Side-chain substitutions in a nanobody designed against a bacterial monooxygenase

The starting design was a nanobody modelled against a bacterial antibiotic biosynthesis monooxygenase, with its CDR2 and CDR3 loops lying across a helical surface and a neighbouring strand. All structures and binding effects described here were predicted by computation, and none was measured at the bench.

Target sequence: MSADTNDTGGNKSFIVIVTPRARPDKVDSARHALEAIAEPTRANPDCYEFRIFQDKNDLQSFTLIERWVSLDAVLVHGRRDYMAEYMALKDDIFETPPRGKFFHELSTARSDD

Starting nanobody sequence: QVQLQESGGGLVQAGGSLRLSCAASERIFRNYNIGWFRQAPGREREFLAQILLIGSTPYYAESVKDRTTISRDNAKNTVYLEMNNLNADDTGIYFCAAADPDNIYLWEGPDYWGQGTQVTVSS

Backbone model:
């Protein structure tokens, strides 16, 4: 069995990409707030991936790449206790609400070399 | 402009049921997540339920999930809230609300509010 397929009733990941922008005077606060939720989020068994990036050329710009078992898992995550402080702070530290876009991952099998 | 029109409120007997309607413009109905909140006298607005565009996925507040149903009627551009086994604590103003598609946590704040409809539960 040299390749796996994901098209025959297998679990599909639910992908969220968030691109929050910190207010100019809140870059360090934004980084801290995002870092604070990382470990608790990764400890959630329904979260497969939770990665946080800061743009090298624009320090106000962050990108989160998240992989979850389902949309329901993302909704439950938004109500967990570890998100409460983040939810209370987010409007003060980000220029716009840090909302995600939702994706399904396209199946792109590599051809054999 | 955003127009959300609630209807179906009024006087309901304890133990009874309610069915509220939220009529929206075609643009709002097709492009926004829709939810329901209520405000009891002297209390803050409380999230009850939402139905997301993505997958027409319902989500309920824990306190009401076992007696509440949210649903969509695409032909009428209307979202319904049904709640059973009412009691006096269910008295309040019920609000329809809308949120941009990427706002999936309506309990953190929707983007648009309806005017509300009064529900009064008598014993």

Residues are numbered sequentially along each chain, without an antibody numbering scheme. In CDR2, L52 rested on target L71 and L75, I54 on target F14 and F102, T57 on target L71, and Y59 on target L75 and R79. In CDR3, I104 lay against target L75 and F102, Y105 against target V74, L75, G78 and M87, W107 against target L75 and R79, and E108 against target M87. Binder D100, D102 and D111 formed salt bridges with R99 in a target loop, which binder N103 also touched. Each mutant was compared with its parent sequence, the best design up to that point.

1. The substitution L52->F replaced a CDR2 leucine that rested on the target's helical residues L71 and L75. Predicted affinity fell sharply, and leucine was kept. The mutant could not be placed on the target with confidence, so its contacts were unknown. A rigid phenyl ring may have been too bulky for a space that suited leucine.

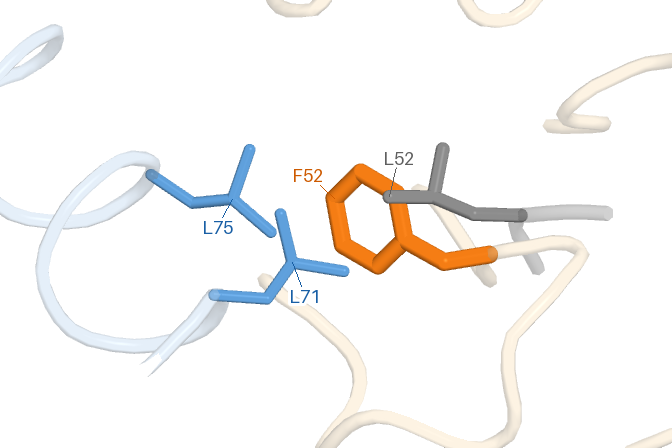
Binder L52->F beside target L71 and L75, with the old side chain in gray, the new one in orange and target residues in blue. The close-ups each come from a single predicted structure, whose polar contacts are dashed; only those that persist from model to model count as bonds in the text.

2. Also in CDR2, T57->Y exchanged a threonine that touched target L71 for tyrosine. The modelled interface improved, and this mutant became the parent sequence. Tyrosine lay against target L71, D72 and L75 and hydrogen-bonded to D72. Its longer reach probably let it cover more of the nonpolar helix face while offering a polar group to the aspartate.

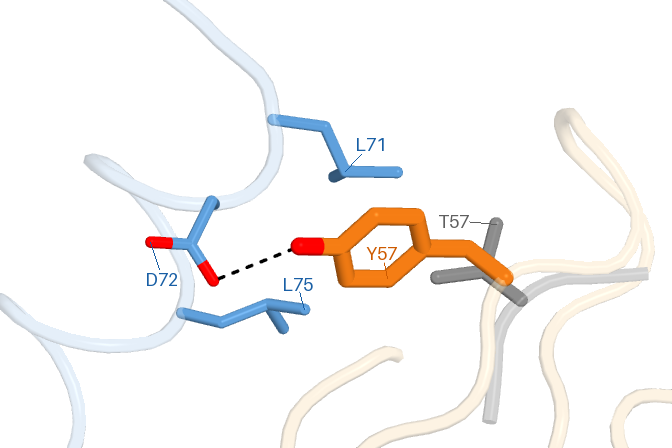
Binder T57->Y with target L71, D72 and L75.

3. In CDR3, Y105->M removed a tyrosine that contacted target V74, L75, G78 and M87 and hydrogen-bonded to the V74 backbone. The calculation strongly disfavored the mutant, which was discarded. No reliable binding arrangement emerged. Methionine is hydrophobic, but presumably could replace neither the flat ring nor the hydroxyl.

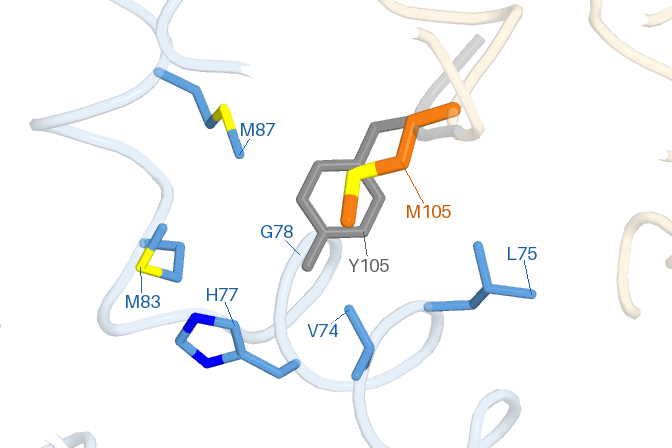
Binder Y105->M with target V74, L75, G78 and M87.

4. P101->S altered a CDR3 proline that only grazed target F102. Predicted affinity fell, so proline stayed. Serine made no lasting contact with the target, and binder W107 lost the packing against target G78 that it had in the parent sequence. Because proline restricts the backbone, it may have served mainly to hold the loop in shape.

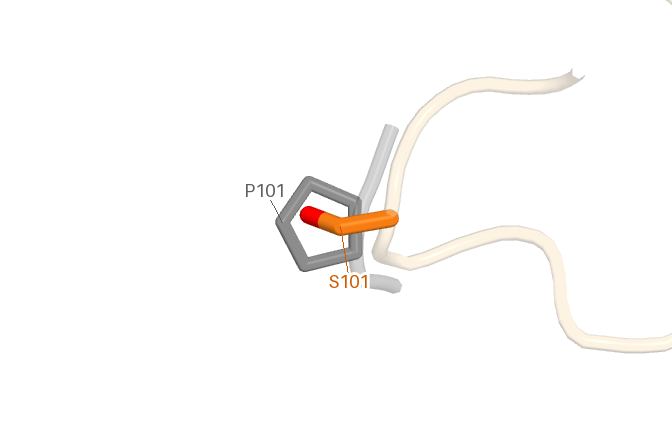
Binder P101->S, with no target residue near enough to be drawn.

5. Y59->Q put glutamine in place of the CDR2 tyrosine lying against target L75 and R79. The modelled interface deteriorated severely, and the parent sequence stood. The complex was too uncertain for contacts to be assigned, but a flexible, neutral amide was plausibly a poor replacement for the ring's packing surface.

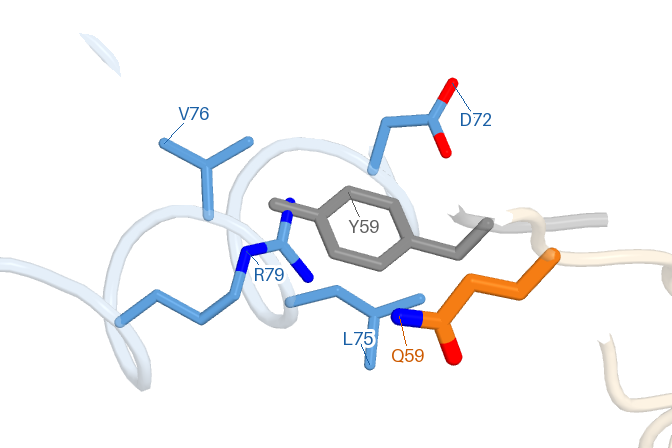
Binder Y59->Q with target D72, L75, V76 and R79.

6. The CDR3 isoleucine changed by I104->T spanned L75 on the target helix and F102 on the target strand. A large fall in predicted affinity followed, and isoleucine was retained. The model offered no dependable placement for the mutant. Threonine is also branched, but was probably too short and polar for this hydrophobic site.

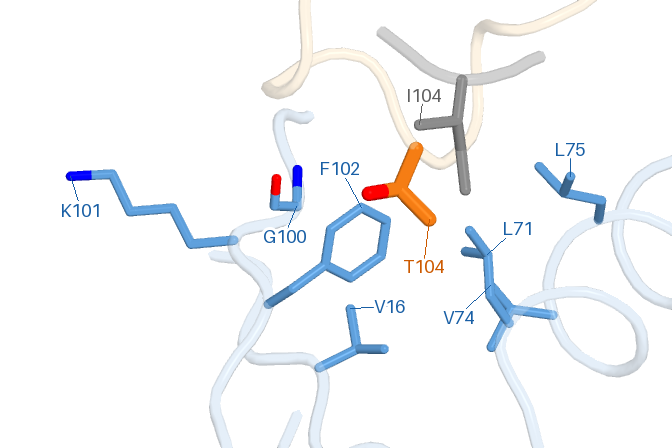
Binder I104->T among target V16, L71, V74, L75 and F102.

7. Y59->E introduced a negative charge where the binder's tyrosine met target L75 and R79. This mutant was heavily disfavored by the calculation and was set aside. With no trustworthy complex, there was no evidence of a salt bridge to the arginine. Having an opposite charge nearby evidently did not, by itself, make up for the ring.

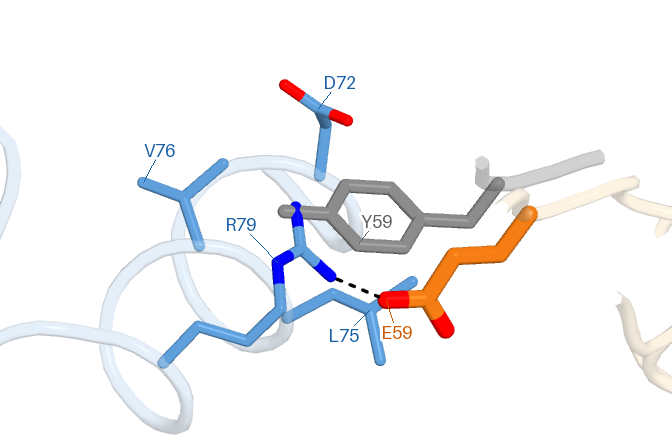
Binder Y59->E with target D72, L75, V76 and R79.

8. Y57->F removed the hydroxyl from the binder tyrosine that covered target L71, D72 and L75 and hydrogen-bonded to D72. The modelled interface deteriorated, and tyrosine remained. Phenylalanine touched the same residues without the hydrogen bond, which suggested that the bond contributed in this parent sequence.

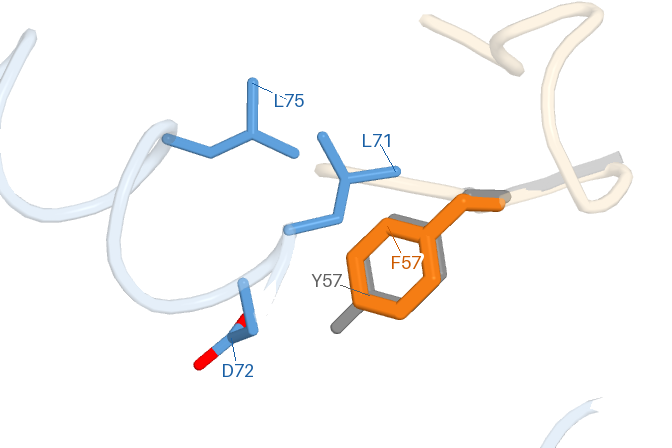
Binder Y57->F with target L71, D72 and L75.

9. G55->E added a side chain at a CDR2 position that had no consistent contact with the target. Predicted affinity rose, and E55 joined Y57 in the parent sequence. The glutamate merely brushed target F14 and L71, so its contacts did not explain the gain. An effect on loop conformation or on longer-range electrostatics was possible.

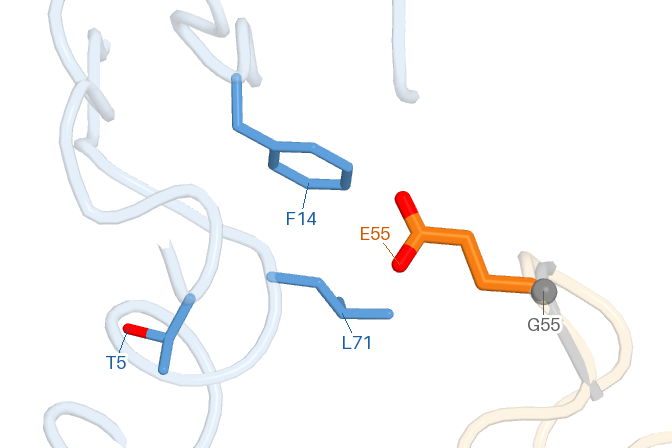
Binder G55->E with target T5, F14 and L71.

10. Y105->M was made in the updated parent sequence, where the binder's tyrosine still bonded to the backbone of target V74 and touched V74, L75, G78 and M87. Predicted affinity fell steeply, and the substitution was dropped. Again the nanobody found no convincing position, consistent with a need for the ring, its hydroxyl or both.

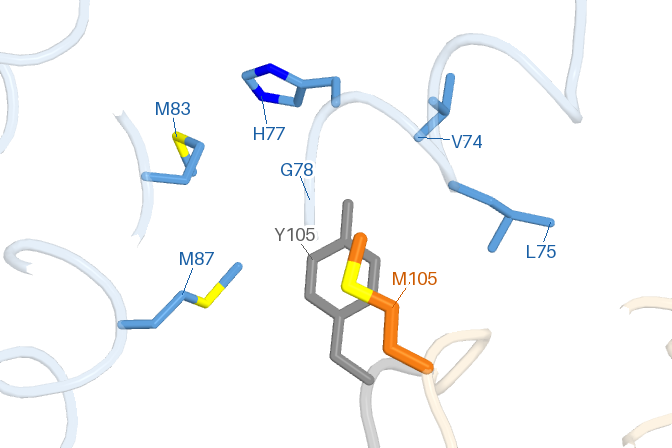
Binder Y105->M beside target V74, L75, G78 and M87.

11. E55->R reversed the charge of the CDR2 residue that lightly touched target F14 and L71. The calculation disfavored this by a wide margin, leaving glutamate in place. Arginine found no stable partner, binder D102 lost its salt bridge to target R99, and binder W107 lost contact with target L75. These losses in CDR3 suggested that the added bulk or positive charge had shifted how the nanobody sat.

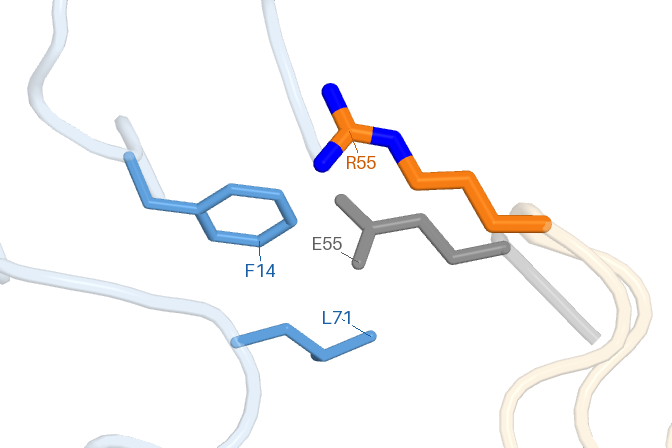
Binder E55->R with target F14 and L71.

12. Y59->D placed a short acidic side chain where the binder's tyrosine leaned on target L75 and R79. Predicted affinity was essentially unchanged, and the parent sequence was kept. Aspartate touched L75 and formed a salt bridge with R79, while binder I104 gained contact with target V74. However, binder Y57 no longer packed against target D72, binder D102 lost its salt bridge to target R99, and binder W107 lost a hydrogen bond to the target G78 backbone. Gains and losses apparently cancelled. Aspartate may have held its charge in a position that the longer glutamate could not readily match.

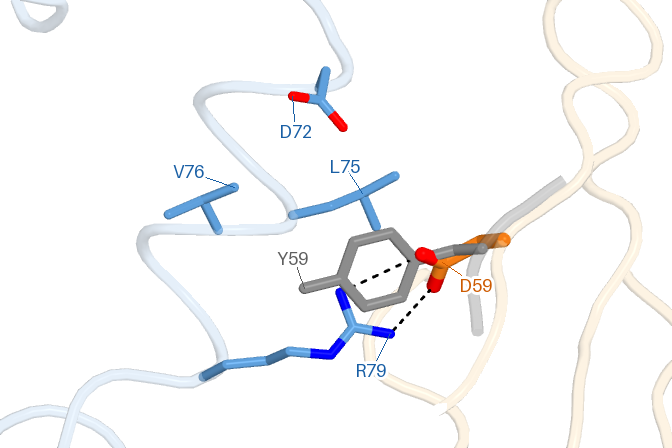
Binder Y59->D with target D72, L75, V76 and R79.

13. E108->Y replaced a CDR3 glutamate that rested against target M87. The mutant was favored by the calculation and became the parent sequence, now carrying Y57, E55 and Y108. The tyrosine kept the M87 contact, packed against target G78 and A84, and hydrogen-bonded to their backbones. Glycine and alanine leave the main chain relatively exposed, which probably let the ring and its hydroxyl approach closely.

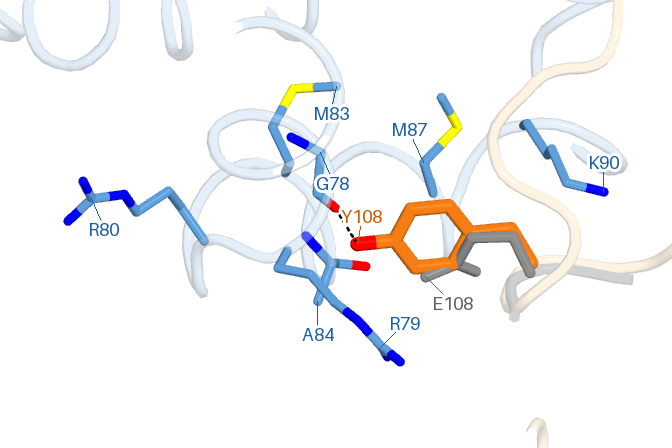
Binder E108->Y with target G78, M83, A84 and M87.

14. Y108->Q exchanged that binder tyrosine, with its contacts to target G78, A84 and M87, for a neutral amide. Predicted affinity fell, and tyrosine was retained. Glutamine reached only M87, as glutamate had. The tyrosine's advantage therefore seemed to come from its added packing and backbone hydrogen bonds, beyond any effect of removing a charge.

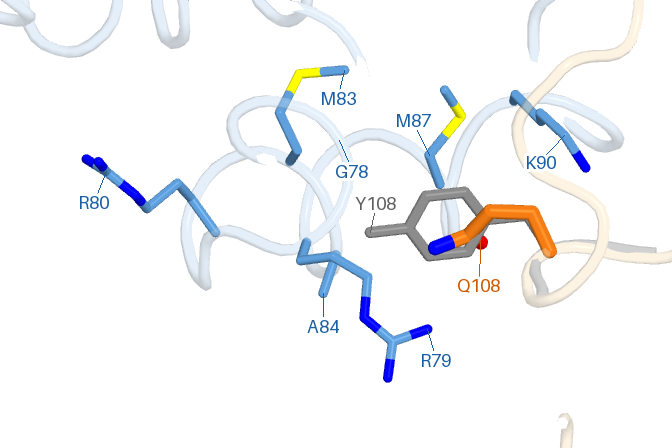
Binder Y108->Q with target G78, M83, A84 and M87.

15. Y57->F was repeated with binder E55 and Y108 present, again altering the tyrosine that lay on target L71, D72 and L75 and bonded to D72. This time the modelled interface held about level, and the parent sequence stayed. As before, phenylalanine preserved the packing and lacked the hydrogen bond. The ring thus appeared to be the dependable contribution, while the hydroxyl's value varied for reasons the contacts did not reveal.

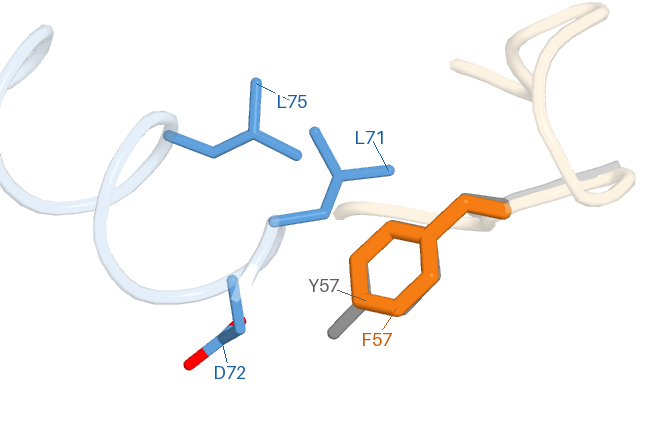
Binder Y57->F beside target L71, D72 and L75.

16. Y59->W enlarged the CDR2 aromatic residue that contacted target L75 and R79. The calculation showed no clear preference, so tyrosine was kept. Tryptophan lay on target L75 and V76 instead, and binder W107 lost its contact with L75. The position seemed to tolerate either an aromatic surface or a well-placed salt bridge, with contact to target L75 preserved in both cases.

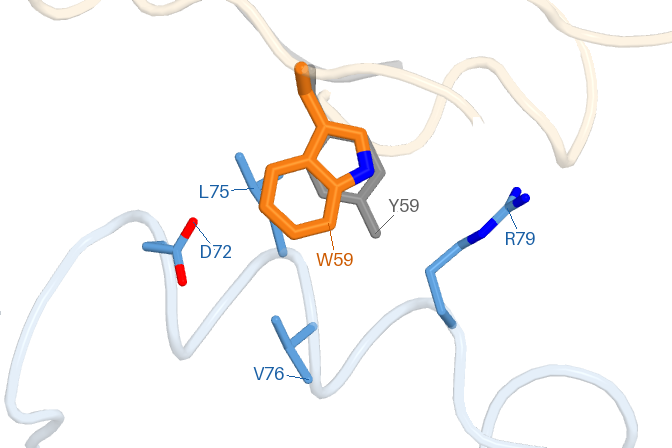
Binder Y59->W with target D72, L75, V76 and R79.

17. I104->T was introduced into the current parent sequence, whose isoleucine still linked target L75 and F102. The modelled interface deteriorated greatly, and the mutant was rejected. Contacts could now be read: threonine touched F102 but not L75, and binder D102 lost its salt bridge to target R99. This supported the inference that a longer nonpolar side chain was needed to span helix and strand.

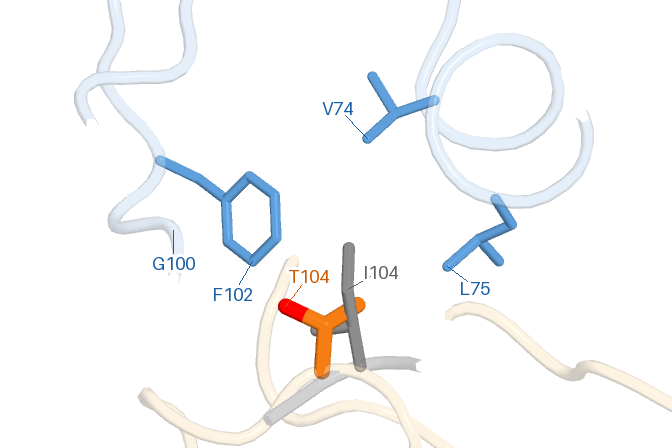
Binder I104->T with target V74, L75, G100 and F102.

18. I104->P put proline in place of the same binder isoleucine between target L75 and F102. Predicted affinity fell, and isoleucine stayed. Proline touched only F102, and the salt bridge from binder D102 to target R99 was again lost. Insufficient reach was the likely shared defect, and proline's nonpolar character may explain why it cost less than threonine.

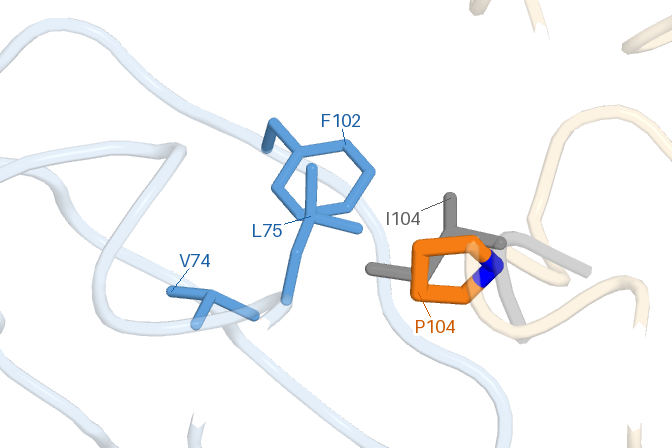
Binder I104->P with target V74, L75 and F102.

The best design overall was mutant 13, which combined T57->Y, G55->E and E108->Y. The calculation favored it strongly over the starting design and modelled its interface with confidence.

Final nanobody sequence: QVQLQESGGGLVQAGGSLRLSCAASERIFRNYNIGWFRQAPGREREFLAQILLIESYPYYAESVKDRTTISRDNAKNTVYLEMNNLNADDTGIYFCAAADPDNIYLWYGPDYWGQGTQVTVSS

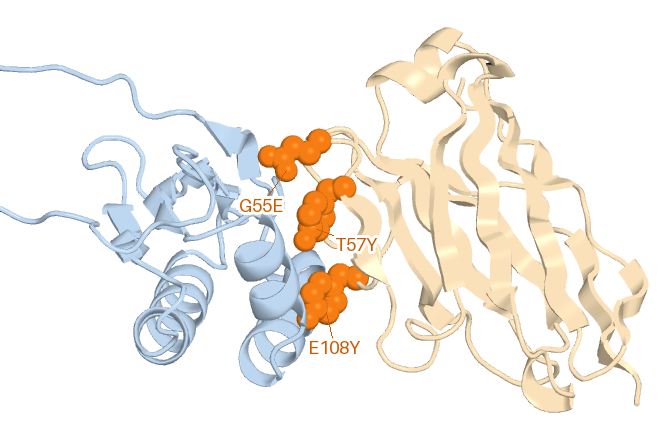
The whole final complex, with the target in pale blue, the binder in pale orange and the side chains changed by T57->Y, G55->E and E108->Y as orange spheres.

Against this target, the predictions favored a binder that covered the helical leucines L71 and L75 with closely fitting nonpolar side chains. In CDR2, this meant leucine at position 52 and an aromatic ring at 57, preferably tyrosine, which could also bond to target D72. Binder position 59 accepted tyrosine, tryptophan or aspartate. In CDR3, the predictions favored isoleucine at 104 to connect target L75 and F102, and tyrosines at 105 and 108 to combine packing with hydrogen bonds to the target backbone. Binder E55 and P101 were preferred despite making little direct contact.

The final model also paired binder D100, D102 and D111 with target R99, and laid binder W107 across target L75, G78 and R79, although these binder positions were never varied. The substitutions to avoid, according to the predictions, were phenylalanine at binder position 52, arginine at 55, glutamine or glutamate at 59, serine at 101, threonine or proline at 104, methionine at 105, and glutamine or a return to glutamate at 108.